# Tuning a minibinder against a DUF5348 protein

The target is a DUF5348 domain-containing protein from Ktedonobacteraceae, and the binder is a 94-residue minibinder.

Target sequence: MINQHEGGLSPGVLRYNTHHHKLQLNGQLLTPEVWIEICVFHRWIPGQVQSDAAGWYLQTRNHIGIRLRAGLTARVYVAQSPSCQETPLP

Starting design: SKLVRKIKRLIKRLKKLYKEVKEGKRESVPEEVMEELFENMLKLKSYKDKMEVLDEVYEVLEDYKKYFVKKGNVKIARGLSFILSVIPIPPPSQ

Here is the predicted structure of the unmutated complex.
Amino acid sequence: MINQHEGGLSPGVLRYNTHHHKLQLNGQLLTPEVWIEICVFHRWIPGQVQSDAAGWYLQTRNHIGIRLRAGLTARVYVAQSPSCQETPLP
Amino acid sequence: SKLVRKIKRLIKRLKKLYKEVKEGKRESVPEEVMEELFENMLKLKSYKDKMEVLDEVYEVLEDYKKYFVKKGNVKIARGLSFILSVIPIPPPSQ
Repeated sequence: MINQHEGGLSPGVLRYNTHHHKLQLNGQLLTPEVWIEICVFHRWIPGQVQSDAAGWYLQTRNHIGIRLRAGLTARVYVAQSPSCQETPLP
Repeated sequence: SKLVRKIKRLIKRLKKLYKEVKEGKRESVPEEVMEELFENMLKLKSYKDKMEVLDEVYEVLEDYKKYFVKKGNVKIARGLSFILSVIPIPPPSQ
């Protein structure tokens, strides 16, 4: 059904591209308003990449920001899974 | 609010736990306490509530980070640095 460029990329680690002054993920530069998820305490936190005078941040739900930096585990758009917790298993 | 009160209780619990580590009575703070703090901070909706707890969270964690950096406890200091780097903040007004 949806087998196009909607995302579903494997998790990667954010890197800072000094040439473009942007973060990159799996070789792809992240620009403002791109949707990604970062993994914090085993949870995928969805949000949009944004920037301000202090650098890059993730704008999450409830108008909350989380600073983005190299070294964070992230993925570029994945199906709306509410958590890193998968299907229940016996 | 109920959520603010829960976060403040978690901050008090963190203070006690880090004091115990400082005194050698405990090796480290359980990760789940910090995880619970982070999750509850993500749920705050009120700007006033966010700013109220944000100051206290930063103050507590920065003080203990400074202490453990000075003592050379790299593992605890690194964990505190990570949490400080991902603490939810109000977005810039833009």

At the start, the binder's helices 2 and 4 cover a hydrophobic patch, with binder Phe38 against target Val40, Phe41, Ile45 and Ile66, and binder Phe82 against target Val40 and Leu72. A short binder strand and a proline-rich tail run beside target His63 to Ile66.

Structures and outcomes are computed rather than measured, with each mutation's effect inferred from how a structure prediction model scores the interface. Every round mutates the baseline, meaning the best binder so far, and is compared with it.

## Helix 2, the strand and the tail

Q: What happens in round 1, with glutamate 39 to methionine and isoleucine 89 to valine?

A: Predicted binding is about the same, so the baseline stays. Met39 still touches target Arg43 but cannot form the salt bridge, which binder Glu35 takes over, perhaps compensating. Val89 keeps the backbone hydrogen bond to target Gly65.

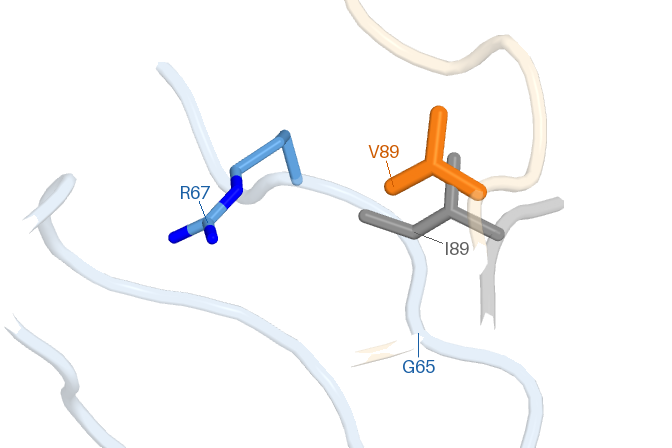
Isoleucine 89 to valine near target Gly65 and Arg67, with the old side chain gray, the new one orange and target residues blue. Only one of the repeated predictions is pictured each time, with dashes for its possible hydrogen bonds; a bond that most other predictions lack is treated as absent in the text.

Q: How does the charge reversal of round 2, glutamate 39 to lysine, fare?

A: It is level with the baseline and is not kept. A salt bridge to target Arg43 gives way to neighboring positive charges, which suggests that this bridge contributes little.

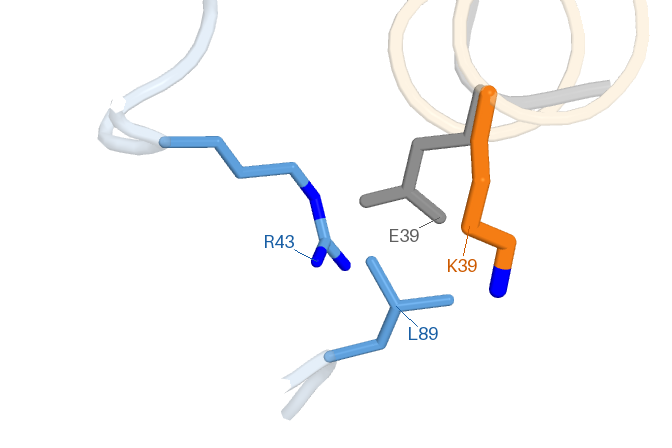
Glutamate 39 to lysine, with target Arg43 and Leu89.

Q: What does isoleucine 87 to lysine do in round 3?

A: Predicted binding is far stronger, and this design becomes the baseline. Ile87, in the binder's strand, only grazes target Gly65. Lys87 makes a backbone hydrogen bond with that glycine, lies against target Tyr57 and Arg67, and forms a salt bridge with target Asp52. Binder Ser85 also pairs with the backbone of target Arg67, and binder Glu31 bonds to target His42. Better strand pairing and the new charge pair plausibly outweigh the arginine's nearby positive charge.

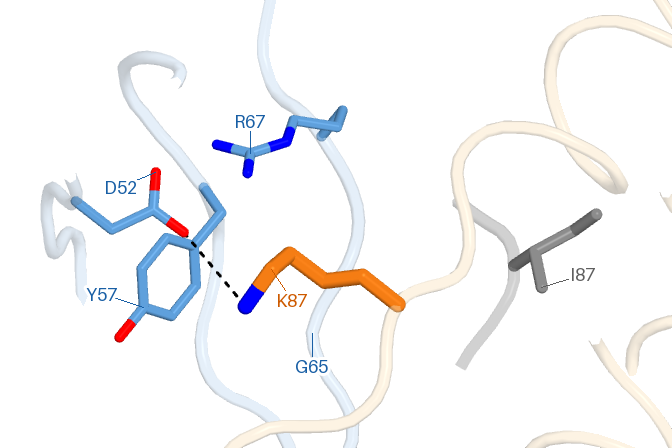
Isoleucine 87 to lysine among target Asp52, Tyr57, Gly65 and Arg67, with the old binder laid onto the new pose.

Q: Round 4 combines lysine 43 to serine with isoleucine 89 to valine. What follows?

A: The pair is superior by the score, and both join Lys87 in the baseline. Lys43 hardly reaches target Asn62 and Ile64, whereas Ser43 hydrogen-bonds to target Arg61, which may prefer a neutral neighbor. Val89 gives up isoleucine's contacts with target Tyr57 and Gly65 but keeps the backbone bond to target His63. Neither mutation is tested alone, so the credit cannot be divided.

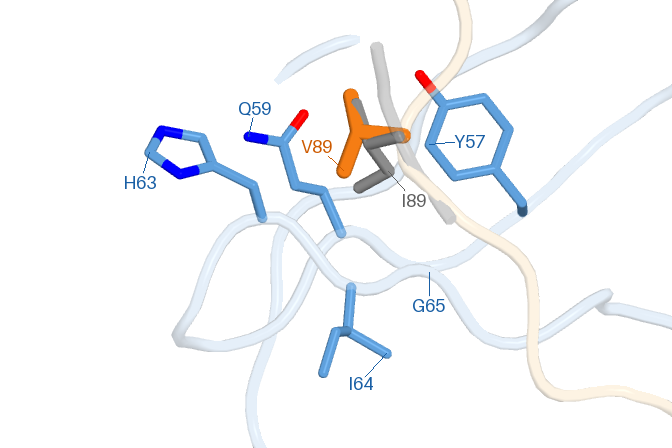
Isoleucine 89 to valine beside target Tyr57, Gln59, His63, Ile64 and Gly65.

Q: How do glutamate 31 to aspartate and proline 90 to tryptophan perform in round 5?

A: Predicted binding is weaker, and both are dropped. The shorter Asp31 still bonds to target His42 but no longer leans on target Phe41. In the tail, Pro90 brushes target Tyr57, while Trp90 finds no steady partner. Either lost packing or lost proline stiffness could be responsible.

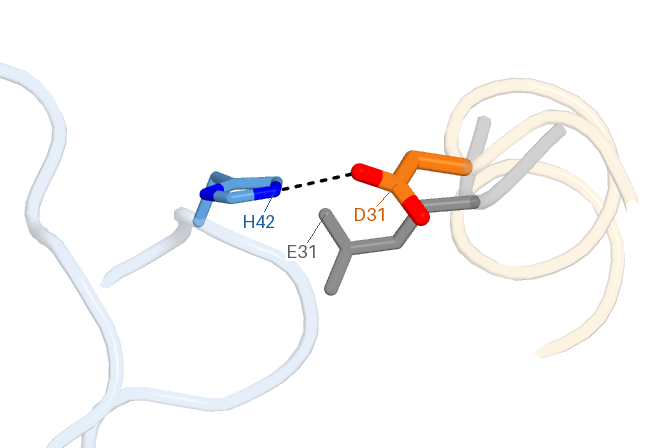
Glutamate 31 to aspartate beside target His42, with the old binder laid onto the new pose.

Q: What comes of leucine 42 to arginine and lysine 87 to methionine in round 6?

A: The design is far inferior by the score and is discarded. In the baseline, Leu42 rests on target Ile66 and Lys87 pairs with target Gly65. The model cannot place the variant reliably, so its contacts are unknown. Putting a charge against a hydrophobic surface is a plausible cause, but the two mutations cannot be separated.

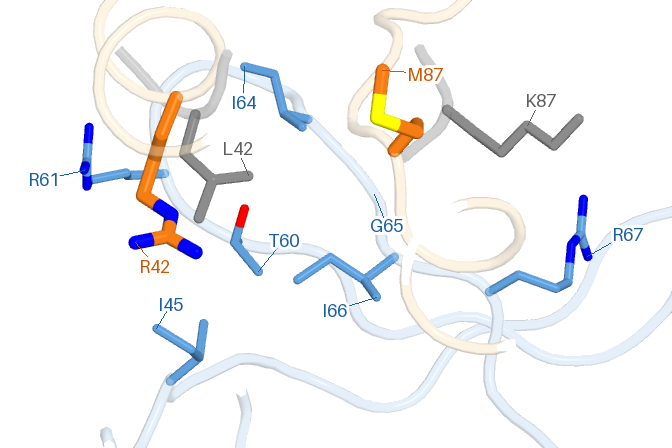
Leucine 42 to arginine and lysine 87 to methionine, laid onto the earlier pose near target Ile45, Ile64, Gly65 and Ile66.

## The helices and the hydrophobic patch

Q: Does glutamate 39 to isoleucine matter in round 7?

A: The score hardly moves, and the baseline stands. Salt bridges to target Arg43 and Arg61 are replaced by simple packing against Arg43, so this binder position again seems not to need its charge.

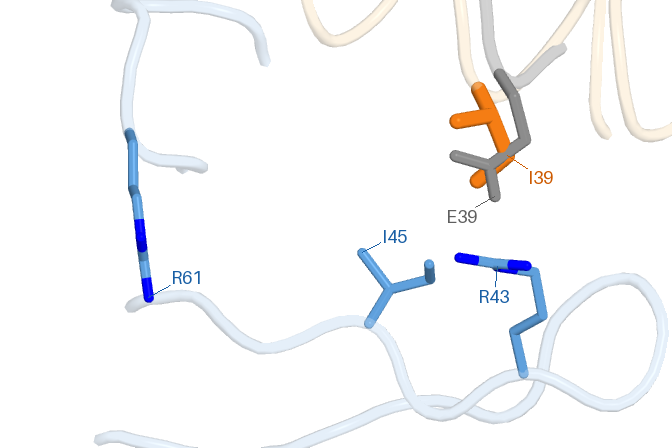
Glutamate 39 to isoleucine near target Arg43, Ile45 and Arg61.

Q: What about leucine 44 to isoleucine with phenylalanine 82 to tyrosine in round 8?

A: Predicted binding is essentially unchanged, and neither is kept. Binder loop residue 44 only skims target Asn62 and Ile64 in either form. Tyr82 stays on target Val40 and Phe41 but loses target Leu72, while binder Ser85 gains a hydrogen bond to target Arg69.

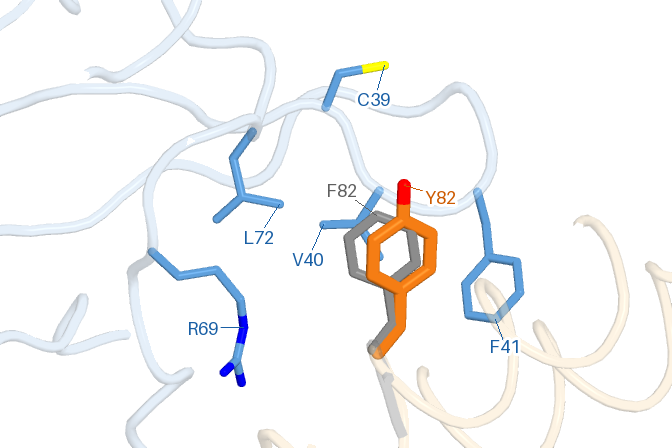
Phenylalanine 82 to tyrosine among target Val40, Phe41, Arg69 and Leu72.

Q: And phenylalanine 82 to tyrosine alone, in round 9?

A: It ties with the baseline, which stays. The ring again holds target Val40 and Phe41 and leaves Leu72, and the bond from binder Ser85 to target Arg69 reappears. The site apparently accommodates a hydroxyl without net benefit.

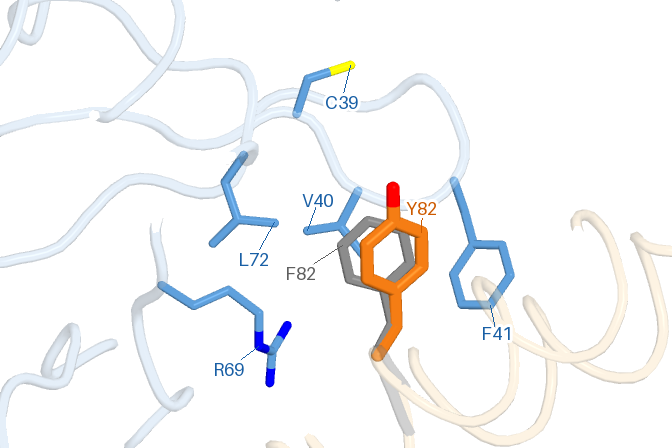
Phenylalanine 82 to tyrosine, with target Cys39, Val40, Phe41, Arg69 and Leu72.

Q: Round 10 brings glutamate 35 to glutamine and glycine 79 to leucine. How does it score?

A: It is inferior to the baseline and is set aside. Gln35 keeps glutamate's contact with target Phe41 and adds a hydrogen bond to its backbone. Leu79 presses on the same residue, which glycine scarcely reaches. These added contacts do not explain the decline.

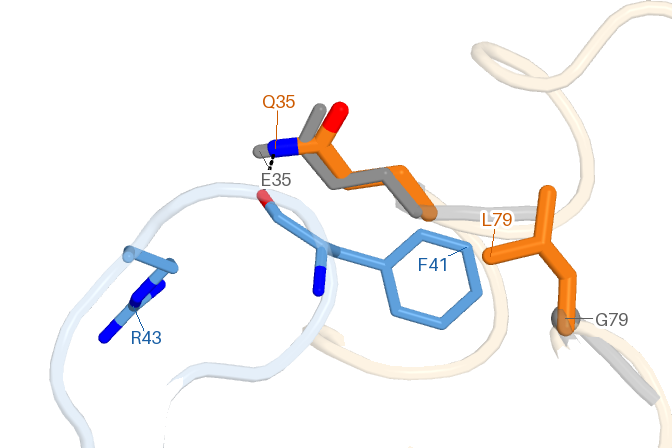
Glutamate 35 to glutamine and glycine 79 to leucine near target Phe41 and Arg43.

Q: What do glutamate 35 to isoleucine and valine 86 to glutamine do in round 11?

A: Predicted binding is much weaker, so neither carries forward. Ile35 extends beyond target Phe41 to Val40 and Arg43. Gln86 bonds to the backbone of target Arg67, whereas valine lightly touches target Ile64 and Gly65. The binder shifts, gaining helix 4 contacts around target Phe41 while its Leu42 and Lys50 lose their bonds to target Asn62. That exchange may be the cost, though neither mutation can be singled out.

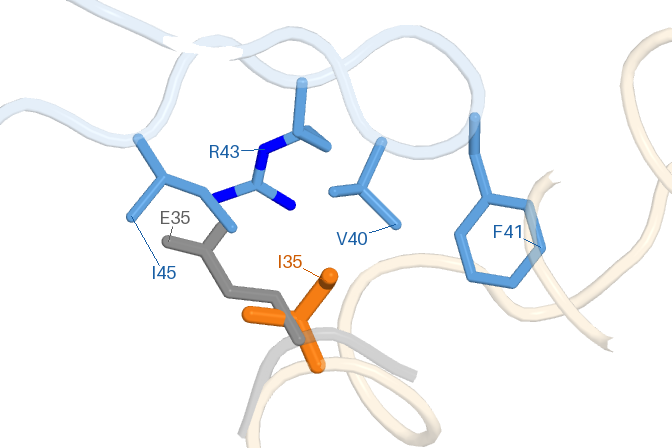
Glutamate 35 to isoleucine near target Val40, Phe41, Arg43 and Ile45, with the old binder laid onto the new pose.

## Around the target's Asn62 loop, and the periphery

Q: How does round 12 go, with leucine 44 to valine and lysine 50 to asparagine?

A: The score is comparable, and the baseline is retained. Val44 is as marginal a contact as leucine. Asn50 stays against target Ile64 but bonds to the backbone of target His63 instead of Asn62, apparently a fair trade.

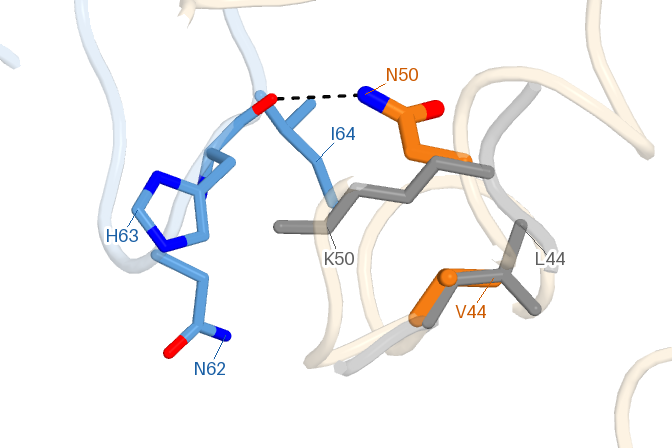
Lysine 50 to asparagine and leucine 44 to valine beside target Asn62, His63 and Ile64.

Q: What is the effect of valine 74 to alanine in round 13?

A: Predicted binding holds steady, and valine stays. Neither side chain makes lasting contact with the target from this helix 4 position, which probably accounts for the indifference.

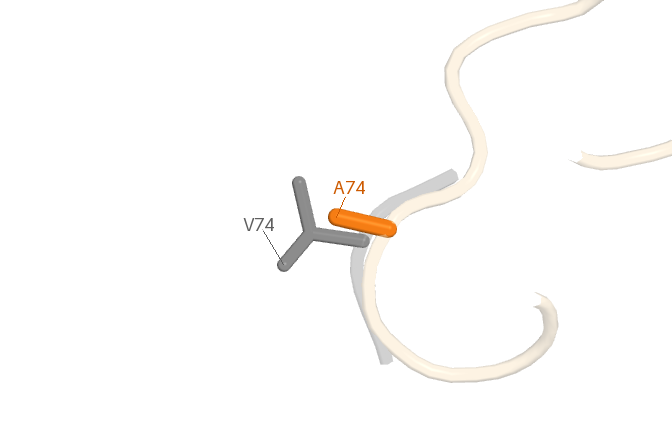
Valine 74 to alanine, with no target residue close enough to draw.

Q: Round 14 changes leucine 42 to phenylalanine. What results?

A: The variant is far inferior by the score and is rejected. Leu42 touches target Ile66 and bonds through its backbone to target Asn62. Phe42 loses both and meets target Ile45, Thr60 and Ile64 instead, suggesting that the ring cannot sit where leucine does.

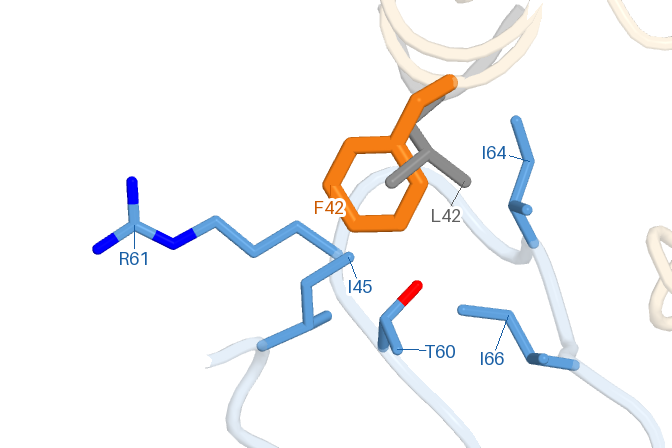
Leucine 42 to phenylalanine among target Ile45, Thr60, Ile64 and Ile66.

Q: How does leucine 42 to tyrosine compare in round 15?

A: Predicted binding is again far weaker than the baseline's, so leucine remains. Tyr42 also trades target Ile66 for Ile45, Thr60 and Ile64, yet it keeps the backbone bond to target Asn62. Losing that bond therefore cannot explain both results. A need for leucine's size and shape is likelier, and also fits the arginine variant.

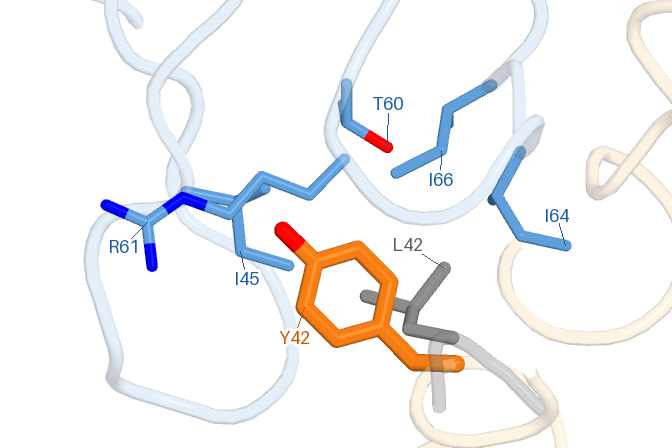
Leucine 42 to tyrosine among target Ile45, Thr60, Ile64 and Ile66.

Q: What does lysine 50 to glutamine change in round 16?

A: There is little difference by the score, and lysine stays. Like asparagine, Gln50 keeps contact with target Ile64 and moves its hydrogen bond from the backbone of target Asn62 to that of His63. A neutral donor seems sufficient.

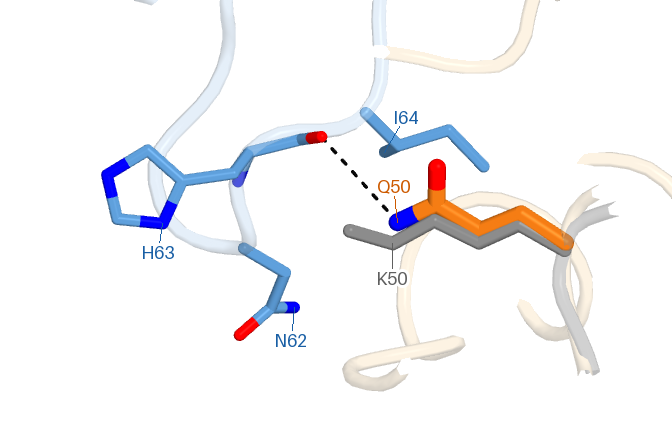
Lysine 50 to glutamine near target Asn62, His63 and Ile64, with the old binder laid onto the new pose.

Q: Where does proline 90 to isoleucine lead in round 17?

A: It leads to much weaker predicted binding and is dropped. A faint contact with target Tyr57 becomes a faint one with target His63, which explains little. Farther away, binder Ser85 loses its backbone pairing with target Arg67, and binder Glu31 its bond to target His42. Proline may hold the tail in a useful shape, an inference consistent with the tryptophan variant.

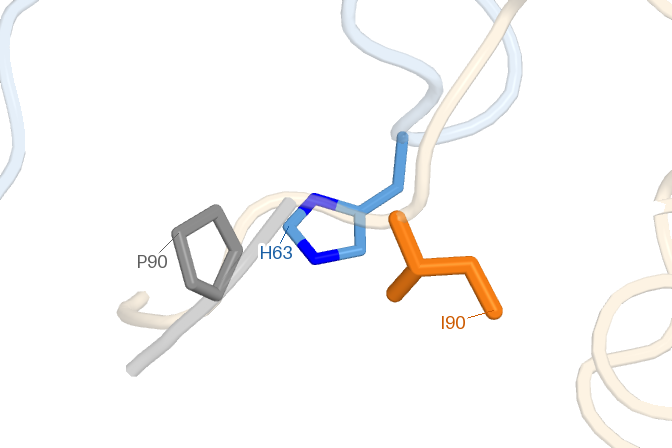
Proline 90 to isoleucine near target His63, with the old binder laid onto the new pose.

## The whole interface

The best design comes from round 4 and carries lysine 43 to serine, isoleucine 87 to lysine and isoleucine 89 to valine. It is far superior to the start by the score, and its interface is confidently predicted.

Final design: SKLVRKIKRLIKRLKKLYKEVKEGKRESVPEEVMEELFENMLSLKSYKDKMEVLDEVYEVLEDYKKYFVKKGNVKIARGLSFILSVKPVPPPSQ

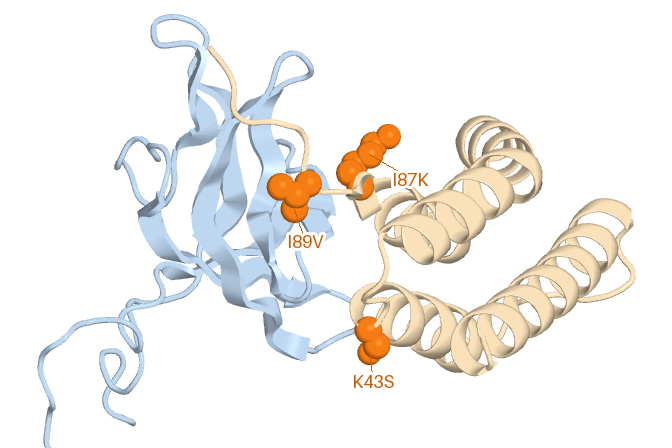
The final complex, with the target pale blue, the binder pale orange and side chains that differ from the start as orange spheres.

The predictions favor a binder that covers target Val40, Phe41 and Ile66 with hydrophobic side chains. Binder Met34 and Phe38, neither of them varied, do this alongside phenylalanine or tyrosine at 82 and leucine at 42.

They also favor backbone pairing of binder residues 85, 87 and 89 with target Arg67, Gly65 and His63. Lysine at 87 gives the clearest gain, although its salt bridge to target Asp52 is absent from the final model, so the pairing may matter more. Binder Ser43 and Val89 are favored together. Position 50 accepts lysine or an amide side chain, and position 39 tolerates either charge or a hydrophobic residue.

The predictions argue against aromatic rings at binder position 42, probably arginine there too, and replacing Pro90. Paired mutations involving binder positions 31, 35, 79 and 86 also fare poorly, even when they add contacts around target Phe41.